Student: What chemical problem does this site on the RalGPS1-like protein pose for an antibody Fv?

Tutor: It centres on a helix that mixes greasy side chains with arginine, histidine and lysine, flanked by polar loops. A binder has to cover the hydrophobic surface while accommodating its polar and charged neighbours. All the structures and outcomes here are computed, so real binding may differ.

Student: The target sequence is: MEGPLRRKTLLKEGRKPALASWSRYWVILSGSTLLYYGAKSLRGTDRKHYKSTPGKKVSIVGWMVQLPDDPEHPDIFQLNNPEKGNVYKFQTGSRFHAILWHKHLDDACKSNRPQ

The starting design is: VH: EVQLQESGPSLVKPSQTLSLTCSVTGDSVSSDVWSWIRKFPGNKLEYMGYIYLSGSSDYHPSLKSRISITRDTSKNQHYLQLSSVTTEDTATYYCANLTLQYWGEGTLVTVSA VL: DIVLTQSPATLSVTPGDSVSLSCRASQSVNNYLHWYQQKSHESPRLLIKYTSTLESGIPSRFSGSGSGTDFTLSINSVETEDFGMYFCQQTGQDSLTFGGGTKLEIK

Predicted structure:
């Protein structure tokens, strides 16, 4: 699962950041790891508009993902790291992709978890 | 391997409610997003709606007032209800997953007096 | 809603021919364009996702190209099992839509 996402940090270590803004990434979900590739340009959603090497690699095992029911913003999902108290809002560009990312991230957050 | 099977009546009278069942095997109904699609005479395909992992549903705007998609996790099934049908609702109905990778066999529903 | 216009409506070919099927969107769908095959008395089968990504288990004679509003499904050396209906579908907007289909028939 991969594609262009915009991310905003809602909480960092349980606290609201002083300035919350949208950042553009190409994001790859590989197993239970998110790879973030920062944008090279102000616009454009093709892979070429993003850096060739990842700026961040993050395991999301044990994280939680939510699909908010907000008709004014149908294209968002939230990703929570409960261990650190980090909360991120993601903008996908369509309701379909918000649902698709939610499904894949939900699976990845639960990876290697016996239930 | 995921398998989907539609079941329900093949004939429904106008103004009645069309009710279909999708039985899921090879996966849990609560572990994916499931959708309903119909194919009209003349090969026109229409996406009807889906049911989320949470059990909430979302619908095509043209159907909102008369469609319901629900599930029963104990039976591993999800359901389509379409109320106030007319002859224009005659179609082959399919259940599928979100990405339309897995499809049921389809069931023809005729709406006729 | 985004209208997907497929052309031609019908394409008659001899096995071994190479063909291209067109799908045009009324506005840009980026690369969020997918292709399905439906044979008589069968359910649709996903062939290509995101314009050019071949679904697992689909023969390599199928390929997809295009971007934005203009997309092409190509079949290199058509086999008798390939005839049937072909549909494009978009996921770039909130309302999912399908094209009207192209019938591929053996001459």
């Amino acid at each position: 699962m991969e594609g262009p996402l915009r991310r905003k940090t809602l909480l960092k270590e349980g606290r609201k950041p002083a300035l919350a803004s949208w950042s553009r990434y190409w994001v790859i979900l590989s197993g239970s790891t998110l790879l973030y590739y920062g944008a090279k340009s102000l616009r454009g959603t093709d892979r070429k508009h993003y850096k060739s090497t990842p700026g961040k690699k993050v395991s999301i095992v044990g994280w939680m993902v939510q699909l908010p029911d907000d008709p004014e913003h149908p294209d968002i999902f939230q990703l929570n790291n409960p261990e650190k108290g980090n909360v991120y809002k993601f903008q996908t560009g369509s309701r379909f992709h918000a649902i698709l990312w939610h499904k894949h991230l939900d699976d990845a957050c639960k990876s290697n978890r016996p239930q | 391997e995921v398998q989907l099977q539609e079941s329900g009546p093949s004939l429904v009278k106008p103004s009645q409610t069309l009710s279909l069942t999708c039985s899921v095997t090879g996966d849990s109904v609560s572990s994916d997003v499931w959708s309903w699609i119909r194919k009209f005479p003349g090969n026109k395909l229409e996406y009807m709606g889906y049911i989320y992992l949470s059990g909430s549903s979302d619908y095509h705007p043209s159907l909102k007032s008369r469609i319901s998609i629900t599930r029963d996790t104990s039976k591993n099934q999800h359901y389509l209800q379409l109320s106030s049908v007319t002859t224009e609702d005659t179609a082959t109905y399919y259940c599928a997953n979100l990405t339309l990778q897995y499809w049921g066999e389809g069931t023809l529903v005729t709406v006729s007096a | 809603d985004i209208v997907l216009t497929q052309s031609p409506a019908t394409l008659s070919v001899t096995p071994g021919d190479s063909v291209s099927l067109s799908c045009r969107a009324s506005q840009s769908v980026n690369n969020y364009l997918h292709w399905y095959q439906q044979k008589s008395h069968e359910s649709p089968r996903l062939l290509i996702k995101y314009t050019s990504t071949l679904e697992s288990g689909i023969p390599s004679r199928f390929s997809g190209s295009g971007s934005g509003t203009d997309f092409t499904l190509s079949i290199n050396s058509v086999e008798t099992e390939d005839f049937g209906m072909y549909f494009c579908q978009q996921t770039g907007q909130d309302s999912l839509t399908f094209g009207g289909g192209t019938k591929l028939e053996i001459k």

How do we name the residues?

Tutor: Numbering is sequential along each chain. HC and LC mark the binder's heavy and light chains, and residues without a prefix are the target's. The starting design is our first running best.

Student: Take LC Asn30→Ser/LC Tyr50→Lys/LC Gly92→Glu. The asparagine grazes Thr45, the tyrosine Phe96, His97 and Leu100, and the glycine Ser94. Is this variant predicted to be stronger or weaker than the running best?

Tutor: Neither; it comes out about equal, so we keep the start. The serine still grazes Thr45, the lysine brushes Glu2, and the glutamate skims Ser94 and His97. LC Asp94 gains contacts with Ser94 and the Phe96 backbone, but the changed positions stay peripheral, which may explain the tie.

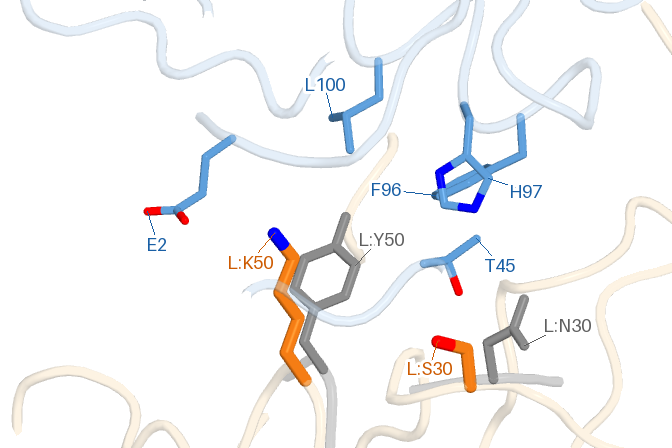
LC Tyr50→Lys and LC Asn30→Ser near Glu2, Thr45, Phe96, His97 and Leu100, with old side chains gray, new ones orange and target residues blue. The close-ups each come from a single predicted structure, whose polar contacts are dashed; the text goes by what most predictions agree on, which may be fewer bonds.

Student: LC Leu96, in CDR-L3, packs against Phe96. Does LC Leu96→Arg hurt predicted binding?

Tutor: Yes, it hurts, and no reliable pose emerges. A charged group is probably a poor substitute for leucine against an aromatic ring here.

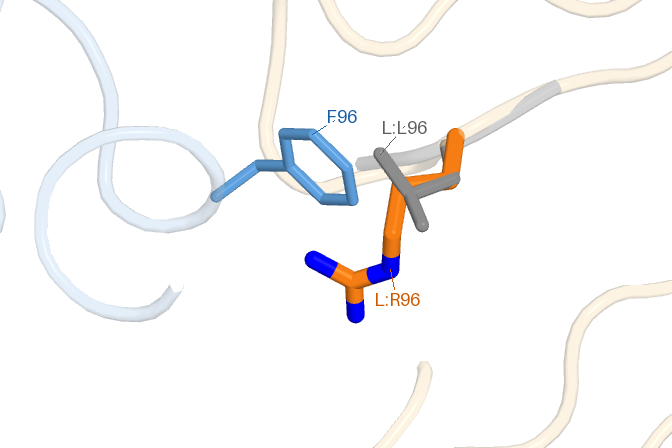
LC Leu96→Arg beside Phe96, laid onto the earlier design's pose.

Student: HC Asp32 rests against Lys103, HC Asp58 brushes Arg95, and LC Leu96 meets Phe96. How would HC Asp32→Asn/HC Asp58→His/LC Leu96→Gly be expected to fare?

Tutor: Likely worse than the running best, with its placement uncertain. Glycine strips packing from Phe96, while the other changes remove negative charge near basic residues. Any of these could contribute.

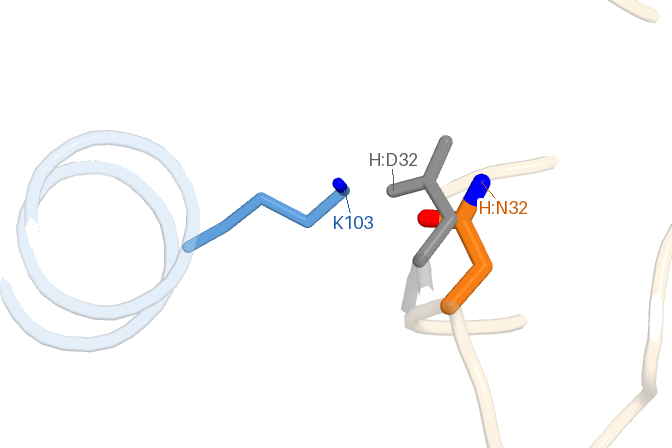
HC Asp32→Asn beside Lys103.

Student: HC Ser31, in CDR-H1, just reaches Lys103 and Asp107. Should HC Ser31→Thr go into affinity maturation?

Tutor: It is optional; predicted binding seems unaffected, and we leave it out. Threonine only brushes Lys103, so its extra methyl apparently finds little to do.

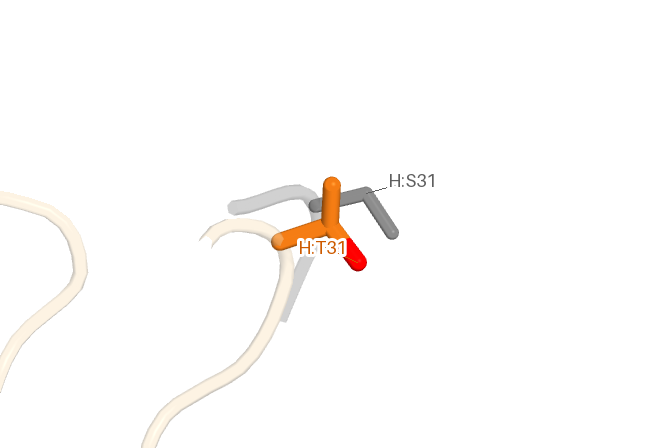
HC Ser31→Thr, with no target residue close enough to be drawn.

Student: If we swap in LC Tyr50→Trp, where the tyrosine skims Phe96, His97 and Leu100, does the modelled hold change?

Tutor: Not really, so the tyrosine stays. The larger ring does settle against His97 and Leu100, but that added contact brings no clear predicted gain.

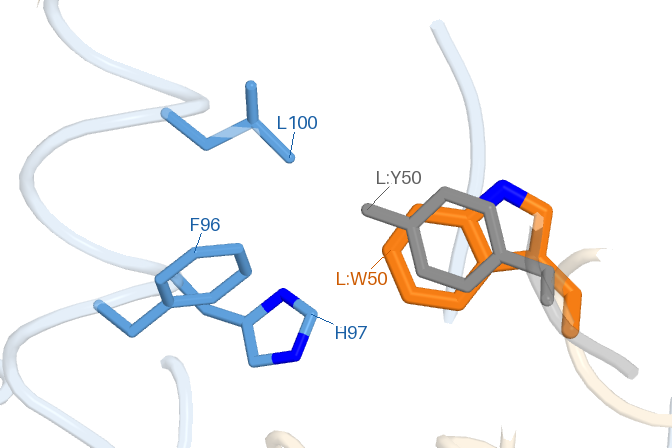
LC Tyr50→Trp near Phe96, His97 and Leu100.

Student: Consider HC Asp32→Lys/LC Tyr32→Phe/LC Leu96→Gln, whose original residues lie against Lys103, His97 and Phe96 respectively. Is the prediction stronger or weaker?

Tutor: Much weaker, with no dependable complex. Lysine would put like charges together, phenylalanine lacks a hydroxyl, and glutamine brings a polar amide to Phe96. We cannot divide the blame.

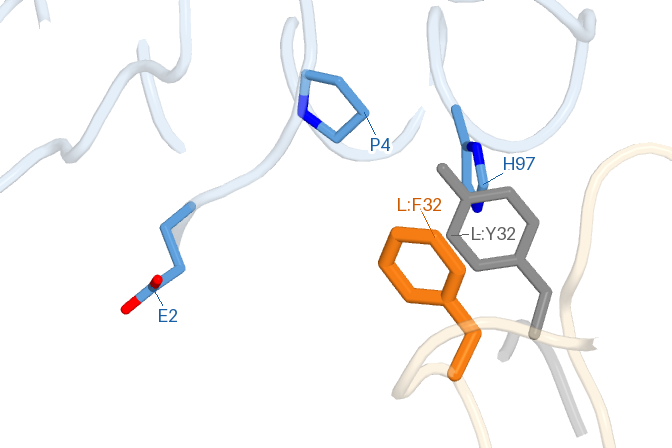
LC Tyr32→Phe near Glu2, Pro4 and His97.

Student: LC Asp94 hydrogen-bonds to the backbone of Arg95. Is LC Asp94→Leu predicted to hurt?

Tutor: Yes, it does, and the binder's position becomes doubtful. Leucine's side chain cannot hydrogen-bond, so this spot near the start of the helix may prefer something small and polar.

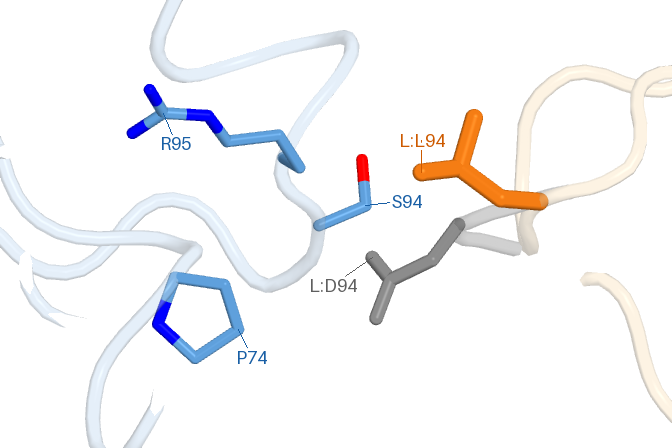
LC Asp94→Leu near Pro74, Ser94 and Arg95.

Student: Were the binder to carry LC Asn30→Ser alone, replacing that light touch on Thr45, what would we expect?

Tutor: Likely a binder on par with the running best, which stays. Serine grazes Thr45 and Asp46; either small polar residue seems to suit this edge.

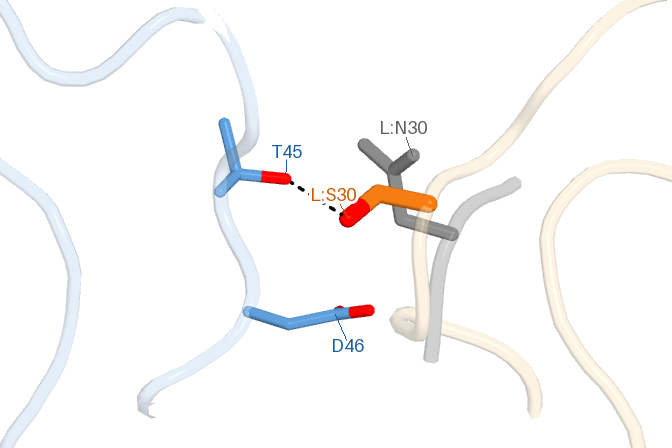
LC Asn30→Ser near Thr45 and Asp46.

Student: HC Leu98, in CDR-H3, nestles against Phe96, Ile99 and Leu100. Should HC Leu98→Lys go forward?

Tutor: No; it seems to undermine predicted binding severely, leaving no trustworthy pose. Burying a charge in that hydrophobic cluster probably costs too much lost hydration.

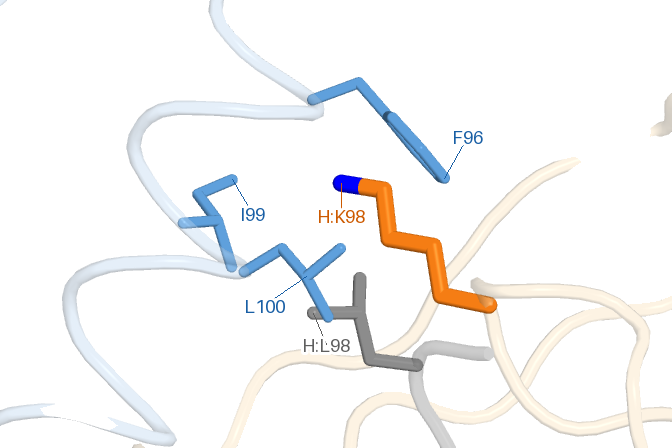
HC Leu98→Lys beside Phe96, Ile99 and Leu100.

Student: HC Val33, in CDR-H1, contacts Ile99. With HC Val33→Ile, does the binder hold on any differently in the model?

Tutor: Yes, it is predicted to hold better, and this becomes the running best. Isoleucine keeps Ile99 and also reaches Lys103, to which the HC Ser31 backbone now hydrogen-bonds, although HC Leu98 loses its packing with Ile99. The extra carbon plausibly fills space beside the hydrocarbon stem of the lysine.

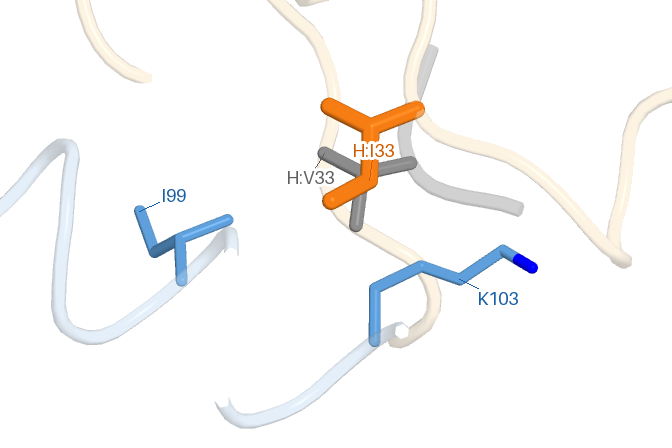
HC Val33→Ile beside Ile99 and Lys103.

Student: Now HC Asp32→Asn/HC Tyr52→Leu/LC Asp94→Ser. In the running best, HC Asp32 lies against Lys103, HC Tyr52 hydrogen-bonds to Arg95 and meets Ile99, and LC Asp94 packs against Arg95 and bonds to the backbone there and at Phe96. Is the variant predicted stronger or weaker?

Tutor: Neither; it is roughly equivalent and is not kept. Leucine contacts Leu67 and Ile99, asparagine only brushes Lys103, and serine grazes Pro74 and Arg95. Hydrogen bonds are lost, including that of HC Ser31, but HC Asp58 gains a salt bridge with Arg95, which may compensate.

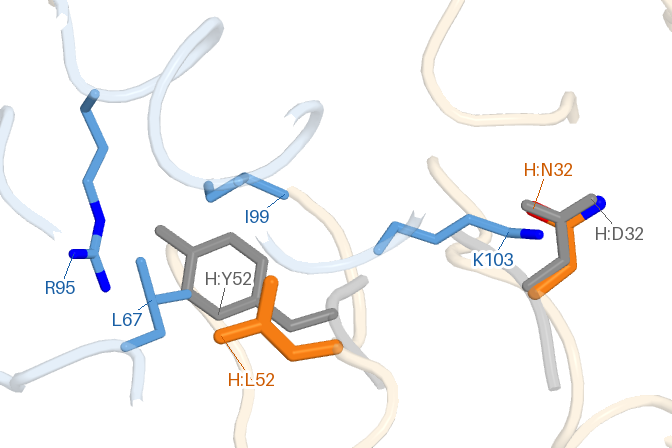
HC Tyr52→Leu and HC Asp32→Asn near Leu67, Arg95, Ile99 and Lys103.

Student: HC Leu98 currently sits against Phe96 and Leu100. Does HC Leu98→Phe harm the predicted binding?

Tutor: No, it is essentially unchanged, so leucine stays. The ring contacts Phe96 and Ile99 instead. HC Tyr52 gains a hydrogen bond to His102 and LC Tyr50 one to His97, while HC Ser31 loses its bond to Lys103. The cluster apparently accepts an aromatic ring.

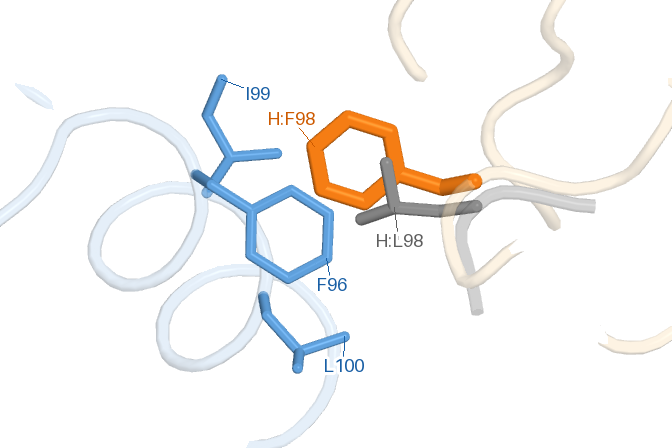
HC Leu98→Phe beside Phe96, Ile99 and Leu100.

Student: HC Ile33 meets Ile99 and Lys103, and LC Asn30 now hydrogen-bonds to Thr45. LC Thr91 packs against Phe96, its backbone bonding to His97. What is the forecast for HC Ile33→Val/LC Asn30→Tyr/LC Thr91→Asn?

Tutor: Likely far worse, without a credible binding arrangement. Valine undoes the earlier gain, tyrosine may crowd the Thr45 loop, and asparagine removes a methyl near Phe96. Their separate shares are unknown.

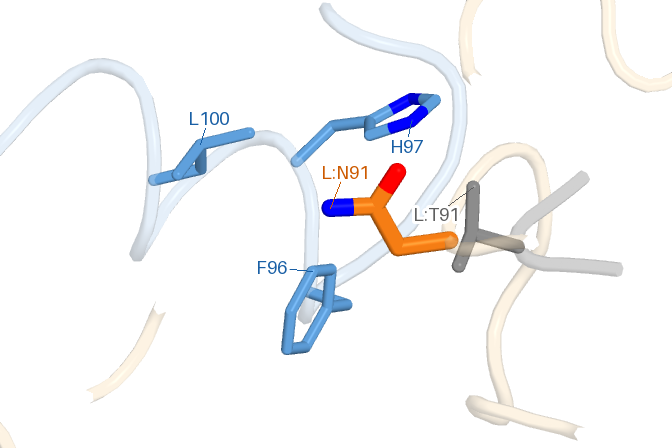
LC Thr91→Asn near Phe96, His97 and Leu100.

Student: Should LC Thr91→Asn/LC Asp94→Glu/LC Leu96→Phe go into maturation? The threonine and leucine both touch Phe96, the threonine also bonds to His97, and the aspartate bonds to the Arg95 and Phe96 backbone.

Tutor: No; the set is predicted to weaken binding. Asparagine keeps the threonine's contacts and phenylalanine still meets Phe96, but glutamate has no lasting contact. The light chain picks up Met1, Pro4 and Trp26, while the heavy chain loses contacts with Leu100 and Lys103. That suggests a shifted binder, perhaps from the longer acid or the bulkier ring.

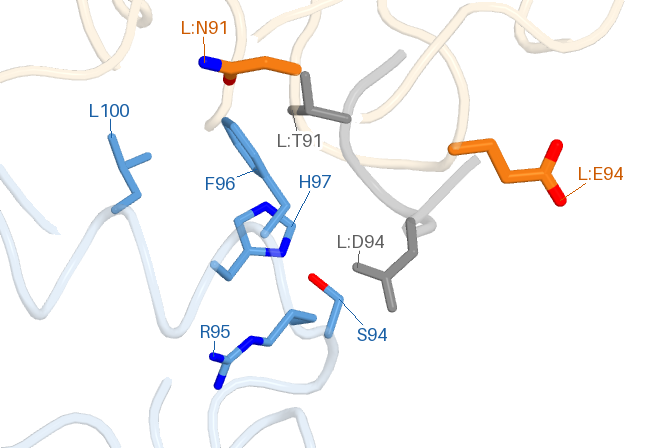
LC Thr91→Asn and LC Asp94→Glu near Ser94, Arg95, Phe96, His97 and Leu100.

Student: HC Asp58 skims Arg95, HC Leu98 covers Phe96 and Leu100, and LC Tyr32 leans on His97. Does HC Asp58→Glu/HC Leu98→Asp/LC Tyr32→His alter the modelled grip?

Tutor: Yes, it is expected to lose hold badly, and no convincing pose remains. The charge at HC position 98 is the natural suspect, given what lysine does there, though the other changes may contribute.

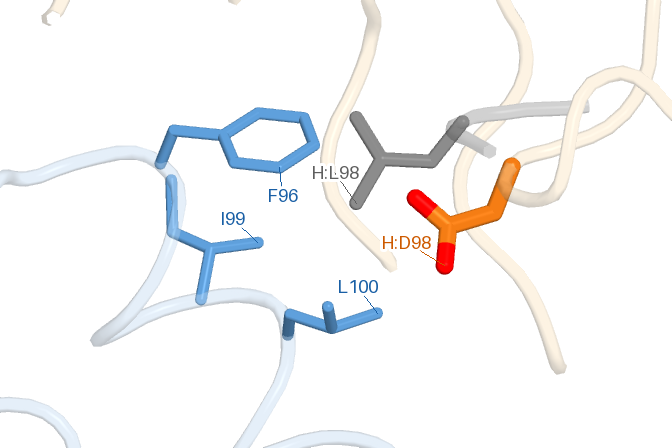
HC Leu98→Asp beside Phe96, Ile99 and Leu100, laid onto the earlier design's pose.

Student: Take HC Ile33→Met/HC Leu98→Tyr/LC Tyr50→Met. The isoleucine contacts Ile99 and Lys103, the leucine Phe96 and Leu100, and the tyrosine now just grazes Leu100. Is the predicted binding stronger or weaker?

Tutor: Much stronger, making this the new running best. HC Tyr98 spans Phe96, Ile99 and Leu100 and hydrogen-bonds to the Phe96 backbone. HC Met33 retains Ile99 and Lys103, and LC Met50 packs against His97. LC Asn31 and LC Tyr32 gain hydrogen bonds to the backbones of Thr45 and Thr92 respectively, while HC Tyr50 leaves Ile99 and the LC Thr91 backbone lets go of His97. Since phenylalanine only ties at HC position 98, the tyrosine hydroxyl is an appealing explanation, but either methionine could matter too.

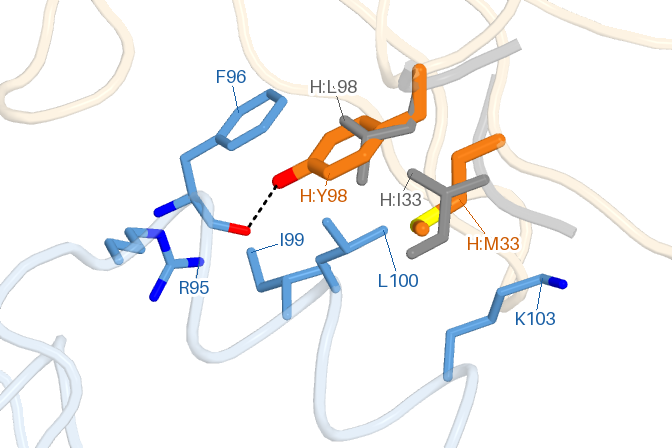
HC Leu98→Tyr and HC Ile33→Met near Arg95, Phe96, Ile99, Leu100 and Lys103.

Student: Which design is best overall?

Tutor: That last variant, predicted to bind far better than the start and with a confidently modelled interface. It carries HC Val33→Met/HC Leu98→Tyr/LC Tyr50→Met, and its sequence is: VH: EVQLQESGPSLVKPSQTLSLTCSVTGDSVSSDMWSWIRKFPGNKLEYMGYIYLSGSSDYHPSLKSRISITRDTSKNQHYLQLSSVTTEDTATYYCANYTLQYWGEGTLVTVSA VL: DIVLTQSPATLSVTPGDSVSLSCRASQSVNNYLHWYQQKSHESPRLLIKMTSTLESGIPSRFSGSGSGTDFTLSINSVETEDFGMYFCQQTGQDSLTFGGGTKLEIK

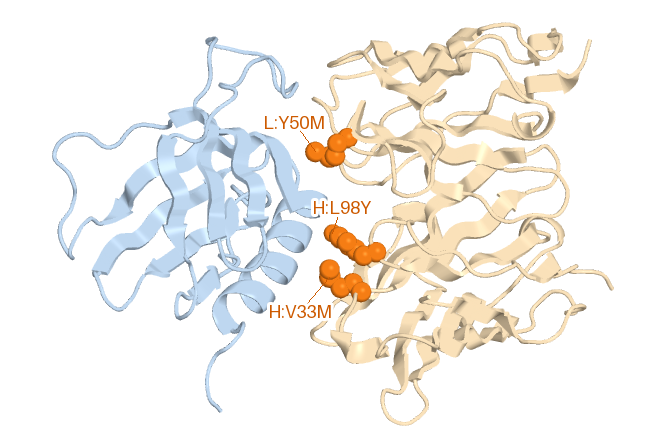
The final complex, with the target pale blue, the binder pale orange and side chains that differ from the start as orange spheres.

Student: So what does this target want from a binder?

Tutor: The predictions favor uncharged cover over Phe96, Ile99 and Leu100. HC position 98 takes leucine or an aromatic ring, with tyrosine in the best design. HC position 33 favors a hydrophobic side chain longer than valine, reaching both Ile99 and Lys103. Leucine is the safest choice at LC position 96, as every variant replacing it fares worse.

Around that core, HC Tyr52 and HC Leu53 cover Ile99 and Lys103, LC Thr91 and LC Met50 meet His97, and LC Asn31 and LC Tyr32 offer polar groups to the loop backbones. LC position 94 seems to prefer a short polar residue, although it is not among the final design's main contacts. The conservative changes at HC position 31 and LC position 30 make little difference.

The predictions argue against charge at HC position 98 or LC position 96, against leucine at LC position 94, and against assuming that a larger ring or an extra contact is enough to improve binding.